User: The target is an IPExxxVDY family protein from Robertkochia: MTVYKLTDDFFDDSYALIAIHSSLDSYRLAYFLNGLLGLQLHRPRKDLVLYDRVTFETYQAYEKRSDLQWHLVANKASVVQKSREVVPDMFGGPVAERTYYVLPEYPKVDHLLKIDDGEGGMPPVLDILKKIKHLPGLITAYEVDTDRLKSKDNLIFLANA
The starting design is a 63-residue minibinder: DLSAFLEALRFAGPAEAIRKLKHAMDQIIKEPPPSKDPEEQERVLRELDRLYEEIAELRRQQQ

Co-folded model of the target and the binder:
């Protein structure tokens, strides 16, 4: 008798994803997005953790009227790695940095804005993009096609929905 | 009053100070929509910058 694994394939990805190219630090971006979008983006209890121990700066908000869950996440995190480890008489060699990505296939993206459709309608991405175009220091912003992401599993770990 | 807040944090441990700094930043970021007044926006952003730099300094000390 064959044992079938039941997978819960009934949940479509019902979120929209916006890539943001901007020189703003995450806290400045959250500040302006709150003003432009009428949100209360704030720091979660824990940032997104990927690659076992790499944290990516995150802000989140729940918009009760539309039942939308918002996440702003930095796409890059740099981790300092020691270049040597074994010899006590080592020189203080240069410190190596390694950059990790939430979406490695989009390495030039600075931040991602994820909008989860709870039990409401589709997120109004075009209206959101029109408002985001007023961000100070914006280079560009656009919707990412989530059906074609190779790294979409990295976004599952954005907190608590 | 920001200076007084930062001065009080000198007596907290680094982890507690970082938590309080992040909380203060969140309160500023979450407040009602930012003023259209450029001077007020700039003042708010300077406060955020100062809090952010304090977190960065504490993290350097915790190596």
């Amino acid at each position: 008798m064959t044992v079938y694994k039941l997978t819960d394939d009934f949940f479509d990805d019902s979120y929209a994803l916006i890539a943001i190219h901007s020189s703003l630090d995450s806290y400045r971006l959250a500040y302006f997005l709150n003003g432009l979008l009428g949100l209360q983006l704030h720091r979660p209890r824990k940032d997104l953790v990927l690659y076992d121990r790499v944290t990516f700066e995150t802000y989140q908000a729940y918009e009760k009227r539309s039942d939308l869950q918002w996440h702003l996440v930095a796409n890059k995190a740099s981790v300092v790695q020691k270049s040597r480890e074994v010899v006590p008489d080592m020189f203080g060699g240069p410190v190596a940095e390694r950059t990790y990505y939430v979406l490695p296939e989009y390495p030039k993206v600075d931040h991602l804005l994820k909008i989860d459709d709870g039990e409401g309608g589709m997120p109004p991405v075009l209206d959101i993009l029109k408002k985001i175009k007023h961000l100070p220091g914006l280079i560009t912003a656009y919707e990412v096609d989530t059906d074609r992401l190779k790294s979409k599993d990295n976004l599952i770990f954005l907190a608590n929905a | 009053d920001l200076s007084a807040f930062l001065e009080a944090l000198r007596f907290a441990g680094p982890a507690e100070a970082i938590r309080k700094l992040k909380h203060a930043m969140d309160q500023i970021i979450k407040e009602p929509p930012p003023s259209k007044d450029p001077e007020e926006q700039e003042r708010v952003l300077r406060e955020l910058d100062r809090l952010y730099e304090e977190i960065a300094e504490l993290r350097r000390q915790q190596q």
Where do they meet?

Expert: The site centres on a target helix carrying Y27, R28, A30, Y31, F32, N34 and G35. Beside it lie the target's loop residues D25 and Q40 to R43, and Y59 on a strand. The binder uses its second and third helices. All structures and binding changes here are computational predictions, not observations.

Each mutant is compared with the reference, the best design up to that point, beginning with the starting sequence.

User: Does M25→V/P34→Y make this binder stickier to the target?

Expert: No, it is predicted to be less sticky. The binder's M25 rests against the target's Y27, while P34 sits in a binder loop without a steady contact. The mutant cannot be placed reliably on the target. Valine may be too short to reach Y27, or tyrosine may disturb the loop, but the two effects cannot be separated.

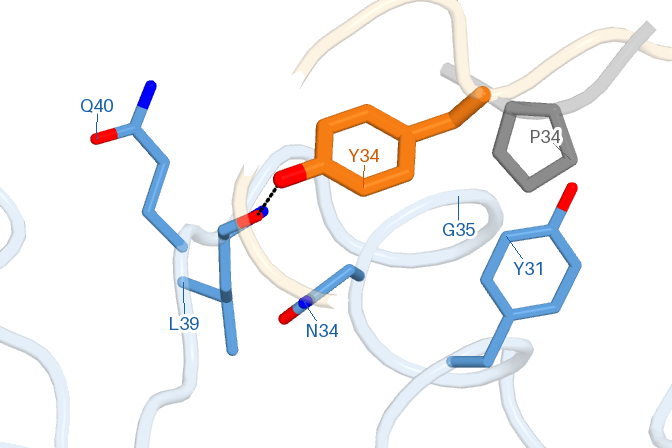
P34→Y near the target's Y31, N34 and G35, with the old side chain gray, the new one orange and target residues blue. In every panel, a dashed line is a polar contact in that particular model; only those that persist from model to model count as bonds in the text.

User: Estimate whether D26→Q improves, impairs or maintains binding.

Expert: It likely impairs binding. D26, on the binder's second helix, lies against the target's H42 and R43 and hydrogen-bonds to the R43 backbone. With glutamine, the binding position becomes uncertain. A longer side chain may fit poorly so close to the target's main chain.

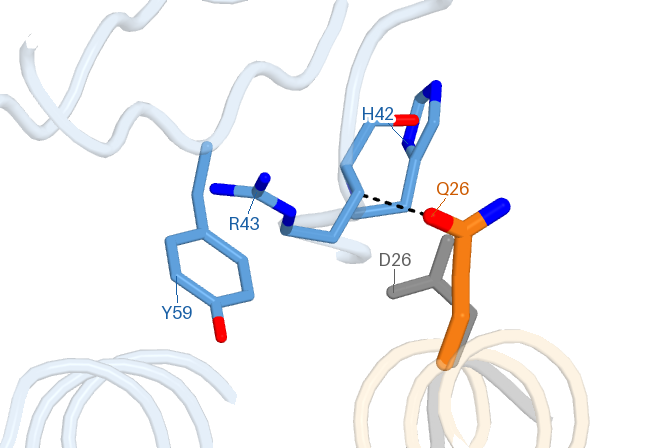
D26→Q beside the target's H42, R43 and Y59.

User: Can the Q41→E mutant out-bind the reference?

Expert: Yes, it is predicted to. Q41, on the binder's third helix, only grazes the target's Y31, whereas glutamate settles against it. The two side chains are almost the same size, so the added charge may favor a better placement beside the ring. This mutant becomes the reference.

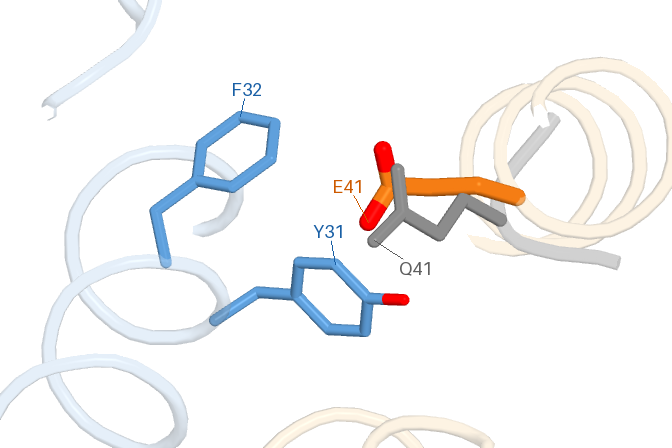
Q41→E with the target's Y31 and F32.

User: Is the binder any stickier with Y52→H?

Expert: Yes, stickier in the prediction. Tyrosine and histidine at this third-helix position both lean on the target's Y27. The smaller, more polar ring may suit that spot, though the unchanged contact does not explain the gain. H52 joins E41 in the reference.

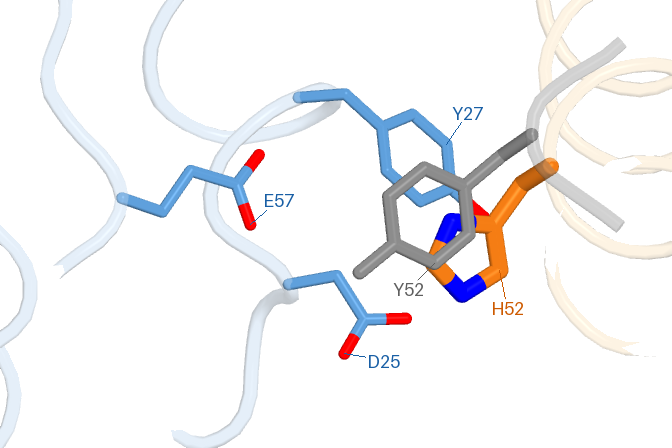
Y52→H among the target's D25, Y27 and E57.

User: What is your estimate for I29→Y/V44→A?

Expert: Binding is likely impaired. The binder's I29, on the second helix, nestles among the target's Y27, A30, Y31 and Y59, and its backbone hydrogen-bonds to the target's N34. Tyrosine keeps the contacts with A30, Y31 and Y59, but loses that bond and forms one to the Y27 backbone. On the third helix, shortening V44 removes its touch on the target's Y31.

The binder also shifts. Its K22 gains contact with the target's R43 and bonds to the backbone of the target's P44 and R45, while its M25, D26 and K30 lose the target's Y27, R43 and H42, respectively. The bulky tyrosine may force this move, but neither mutation is isolated.

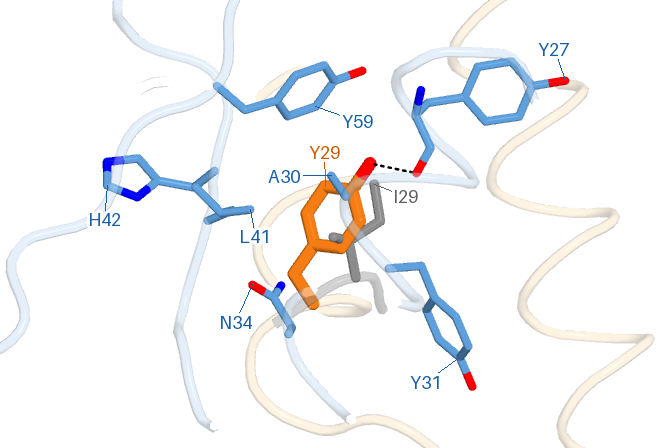
I29→Y surrounded by the target's Y27, A30, Y31, N34 and Y59.

User: Can I29→L beat the reference?

Expert: No, it is predicted to fall far short. Leucine still meets the target's A30, Y31 and Y59 and preserves the backbone bond to N34, but it no longer touches Y27. Since leucine and isoleucine are isomers, shape seems to matter more here than hydrophobicity alone. Neither leucine nor tyrosine reproduces the way isoleucine sits against Y27.

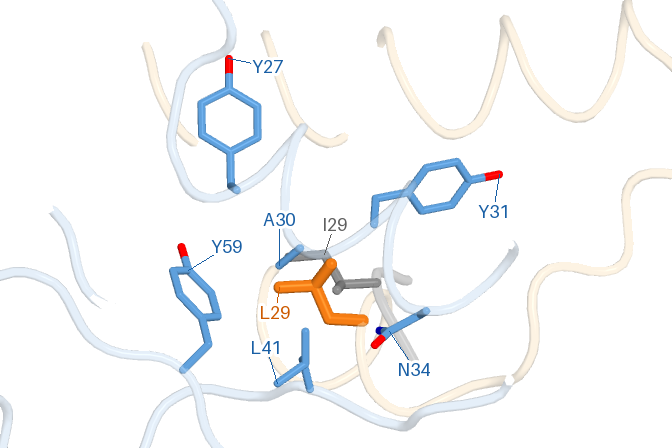
I29→L amid the target's Y27, A30, Y31 and Y59.

User: Does E31→I/L45→Q make the binder stickier?

Expert: No, the model makes it much less sticky. Binder position 31 has no steady target contact with either side chain. L45, on the third helix, fits against the target's R28, Y31 and F32. Glutamine keeps F32 and hydrogen-bonds to R28 but loses Y31, to which the binder's E41 now forms a hydrogen bond. The new polar contacts probably cannot replace leucine's nonpolar cover of the aromatic patch, although E31→I may contribute too.

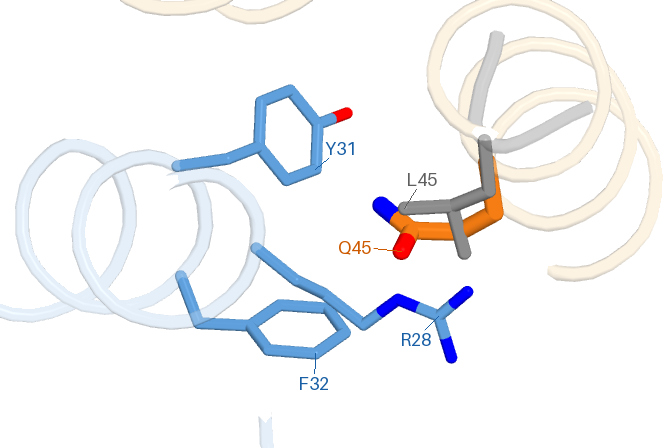
L45→Q facing the target's R28, Y31 and F32.

User: Would D49→Y improve, impair or maintain binding?

Expert: It likely impairs binding severely. From the binder's third helix, D49 makes a hydrogen bond to the target's Y27 and a salt bridge to its R28. The mutant has no dependable modelled position on the target. Tyrosine removes the negative charge and adds a large ring, and either could spoil a spot where a compact carboxylate serves two neighbors.

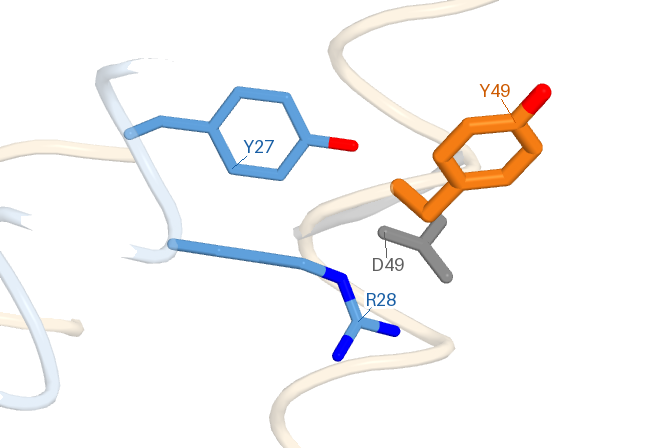
D49→Y, laid onto the earlier design's pose, by the target's Y27 and R28.

User: Could D26→E/L48→E out-bind the reference?

Expert: No, its predicted binding is far weaker. The binder's D26 meets the target's H42 and R43, and L48, on the third helix, lies across the target's Y27 and Y31. With both changed, the model finds no convincing arrangement. Glutamate lengthens position 26, as glutamine does, and at 48 it would put a charge against two aromatic rings. Either or both could be responsible.

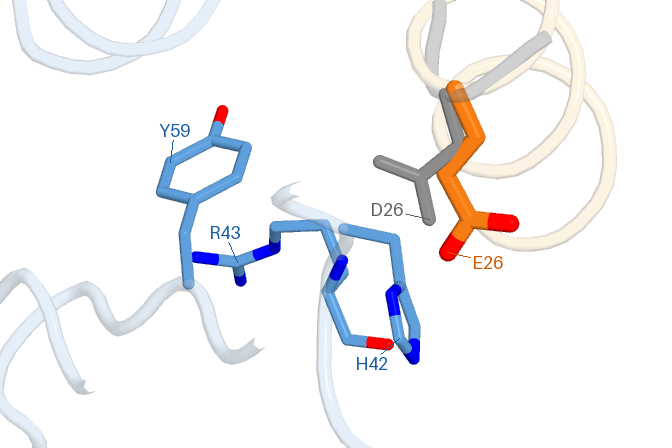
D26→E, overlaid on the earlier design's pose, near the target's H42, R43 and Y59.

User: Is K30→E stickier?

Expert: No, it is expected to be less sticky. In the reference, K30 on the binder's second helix touches the target's H42. Glutamate keeps that contact and adds the target's Q40, so the contacts alone do not account for the decline. The charge reversal may be unfavorable here.

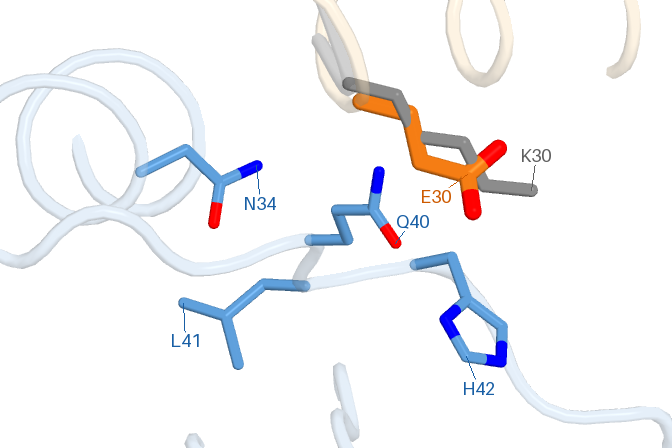
K30→E alongside the target's Q40, L41 and H42.

User: Estimate the effect of D26→S/P32→R.

Expert: It likely improves binding greatly. Serine keeps aspartate's contact with the target's R43 and the hydrogen bond to its backbone, while letting go of H42. In the binder's loop, P32 skims the target's G35, and its replacement arginine just brushes the target's Y31. Elsewhere, the binder's P34 now rests on the target's Y31 and F32, and the binder's K22 meets R43.

A small serine may let the helix sit closer, and removing a proline may let the loop settle onto the aromatic patch. Neither mutation can take the credit alone, and both enter the reference.

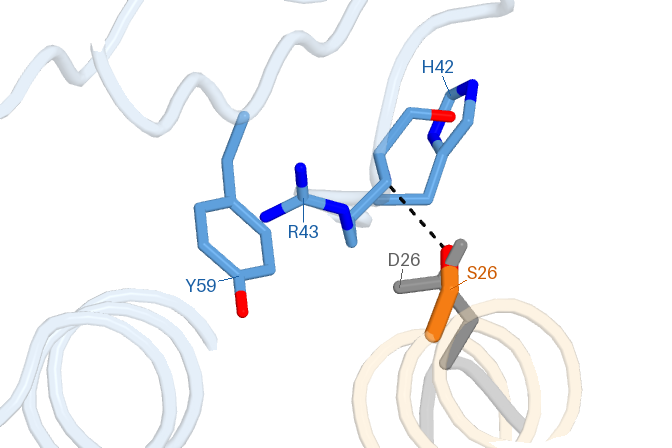
D26→S next to the target's H42, R43 and Y59.

User: Can A56→R out-bind this new reference?

Expert: No, the prediction is a tie. Position 56 lies farther along the binder's third helix, and neither alanine nor the much longer arginine engages the target steadily. The reference is unchanged.

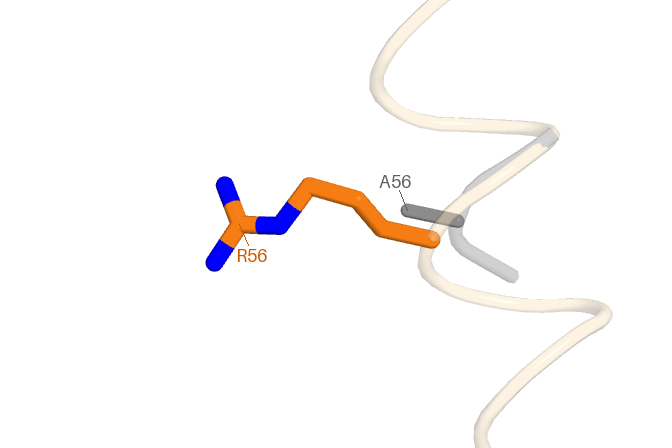
A56→R, with no target residue close enough to draw.

User: Does L21→M/R46→D add stickiness?

Expert: No, it is modelled as about equally sticky. These positions, on the binder's second and third helices, have no lasting target contact before or after. The binder's K22 loses its contact with the target's R43, which suggests that this contact is dispensable.

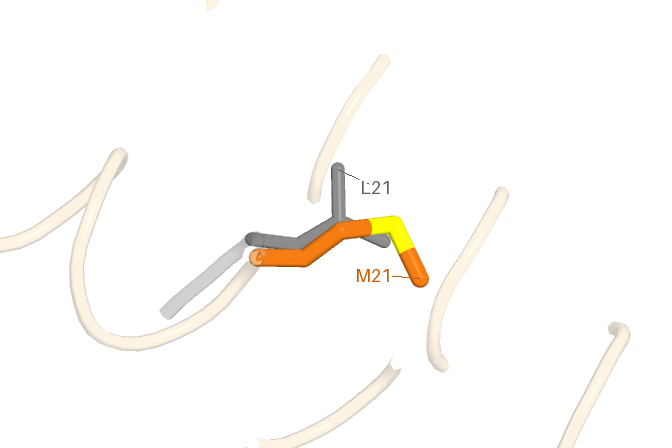
L21→M, with no target residue near enough to show.

User: Does L2→V improve, impair or maintain binding?

Expert: It likely maintains binding. Both side chains sit on the binder's first helix, away from the interface, so a modest change in hydrophobic size seems to matter little.

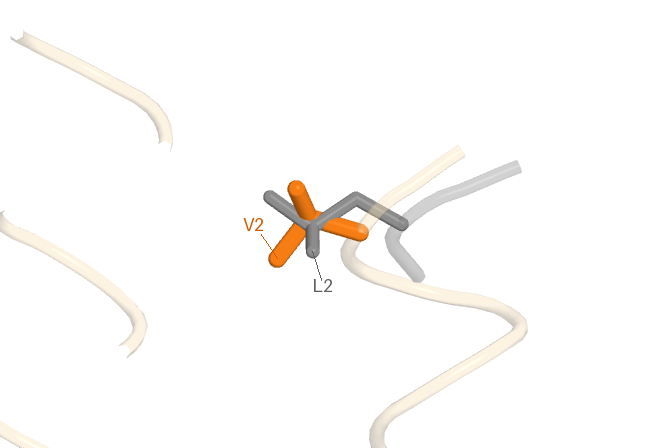
L2→V, with no target residue in drawing range.

User: Can D1→S do better than the reference?

Expert: No, their computed binding is about level. The mutation removes a negative charge at the binder's N-terminus, where neither residue has a steady partner on the target.

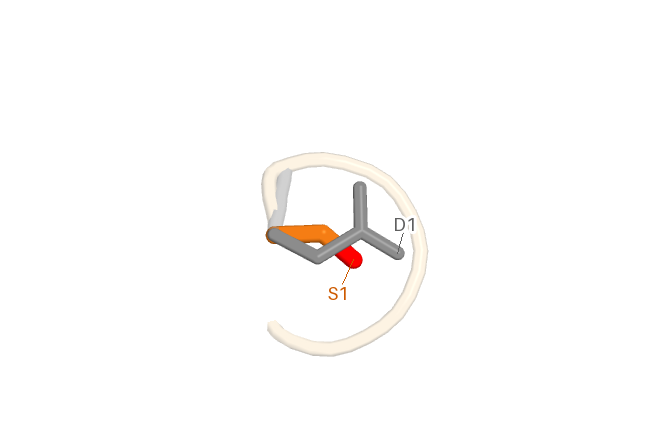
D1→S, too far from the target for any of its residues to appear.

User: Does E53→A make the binder stickier?

Expert: No, predicted stickiness stays about the same. Although position 53 follows the binder's H52, neither glutamate nor alanine there holds a target contact. The binder's K22 again parts from the target's R43 at no evident cost.

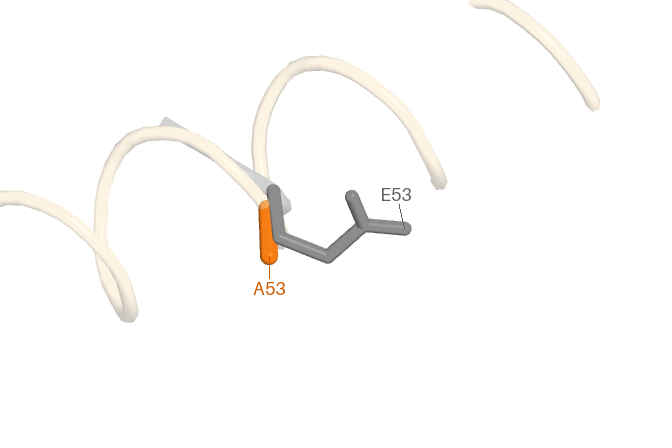
E53→A, with no target residue nearby to display.

User: What do you expect from V44→A/A56→R?

Expert: It likely maintains binding. This time alanine at binder position 44 keeps valine's contact with the target's Y31, and position 56 stays clear of the target. Since A56→R alone is also neutral, V44→A appears tolerated. That points toward I29→Y as the trouble in the earlier pair, though the reference has changed since then.

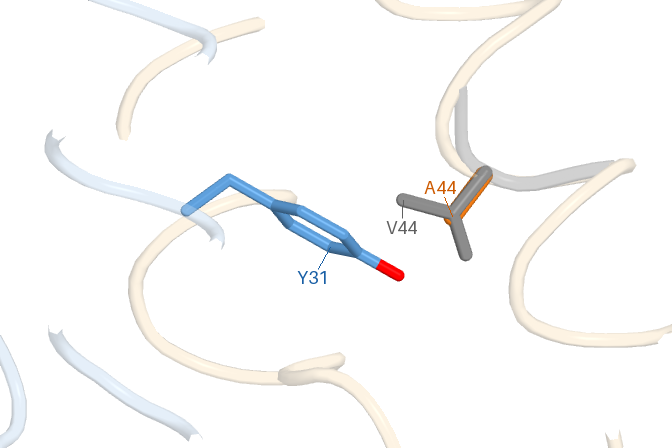
V44→A beside the target's Y31.

User: Which design comes out best overall?

Expert: The one carrying D26→S/P32→R/Q41→E/Y52→H: DLSAFLEALRFAGPAEAIRKLKHAMSQIIKERPPSKDPEEEERVLRELDRLHEEIAELRRQQQ
Its predicted binding is far better than the starting design's, and the interface is modelled with confidence.

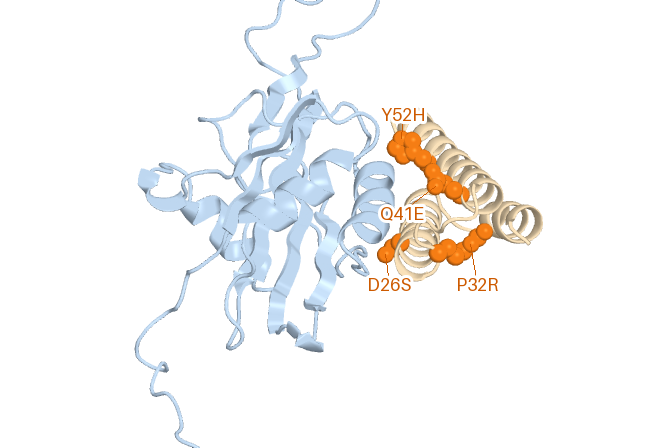
The whole final complex, with the target pale blue, the binder pale orange and the side chains that differ from the start as orange spheres.

User: What does this target want from a binder?

Expert: The predictions favor close-fitting cover for the target's Y27, Y31 and F32. On the binder, I29 is the clearest case, since even leucine is a poor substitute. M25, L45 and L48 supply more nonpolar surface, though the evidence for each comes from paired mutations. The binder's P34 adds loop contact with the target's Y31, F32 and G35, and position 44 accepts valine or alanine.

Around that core, the favored binder residues are D49 to pair with the target's Y27 and R28, E41 against Y31, H52 against Y27, and K30 by Q40 and H42. A short hydrogen-bonding side chain at binder position 26 appears to suit the target's R43 backbone, with serine best in combination with the binder's R32.

The predictions argue against longer side chains at binder position 26, reshaping 29, a negative charge at 30, a bulky ring at 49 and, less certainly, polar replacements at 45 and 48. The substitutions at 1, 2, 21, 46, 53 and 56, all off the interface, leave predicted binding about the same.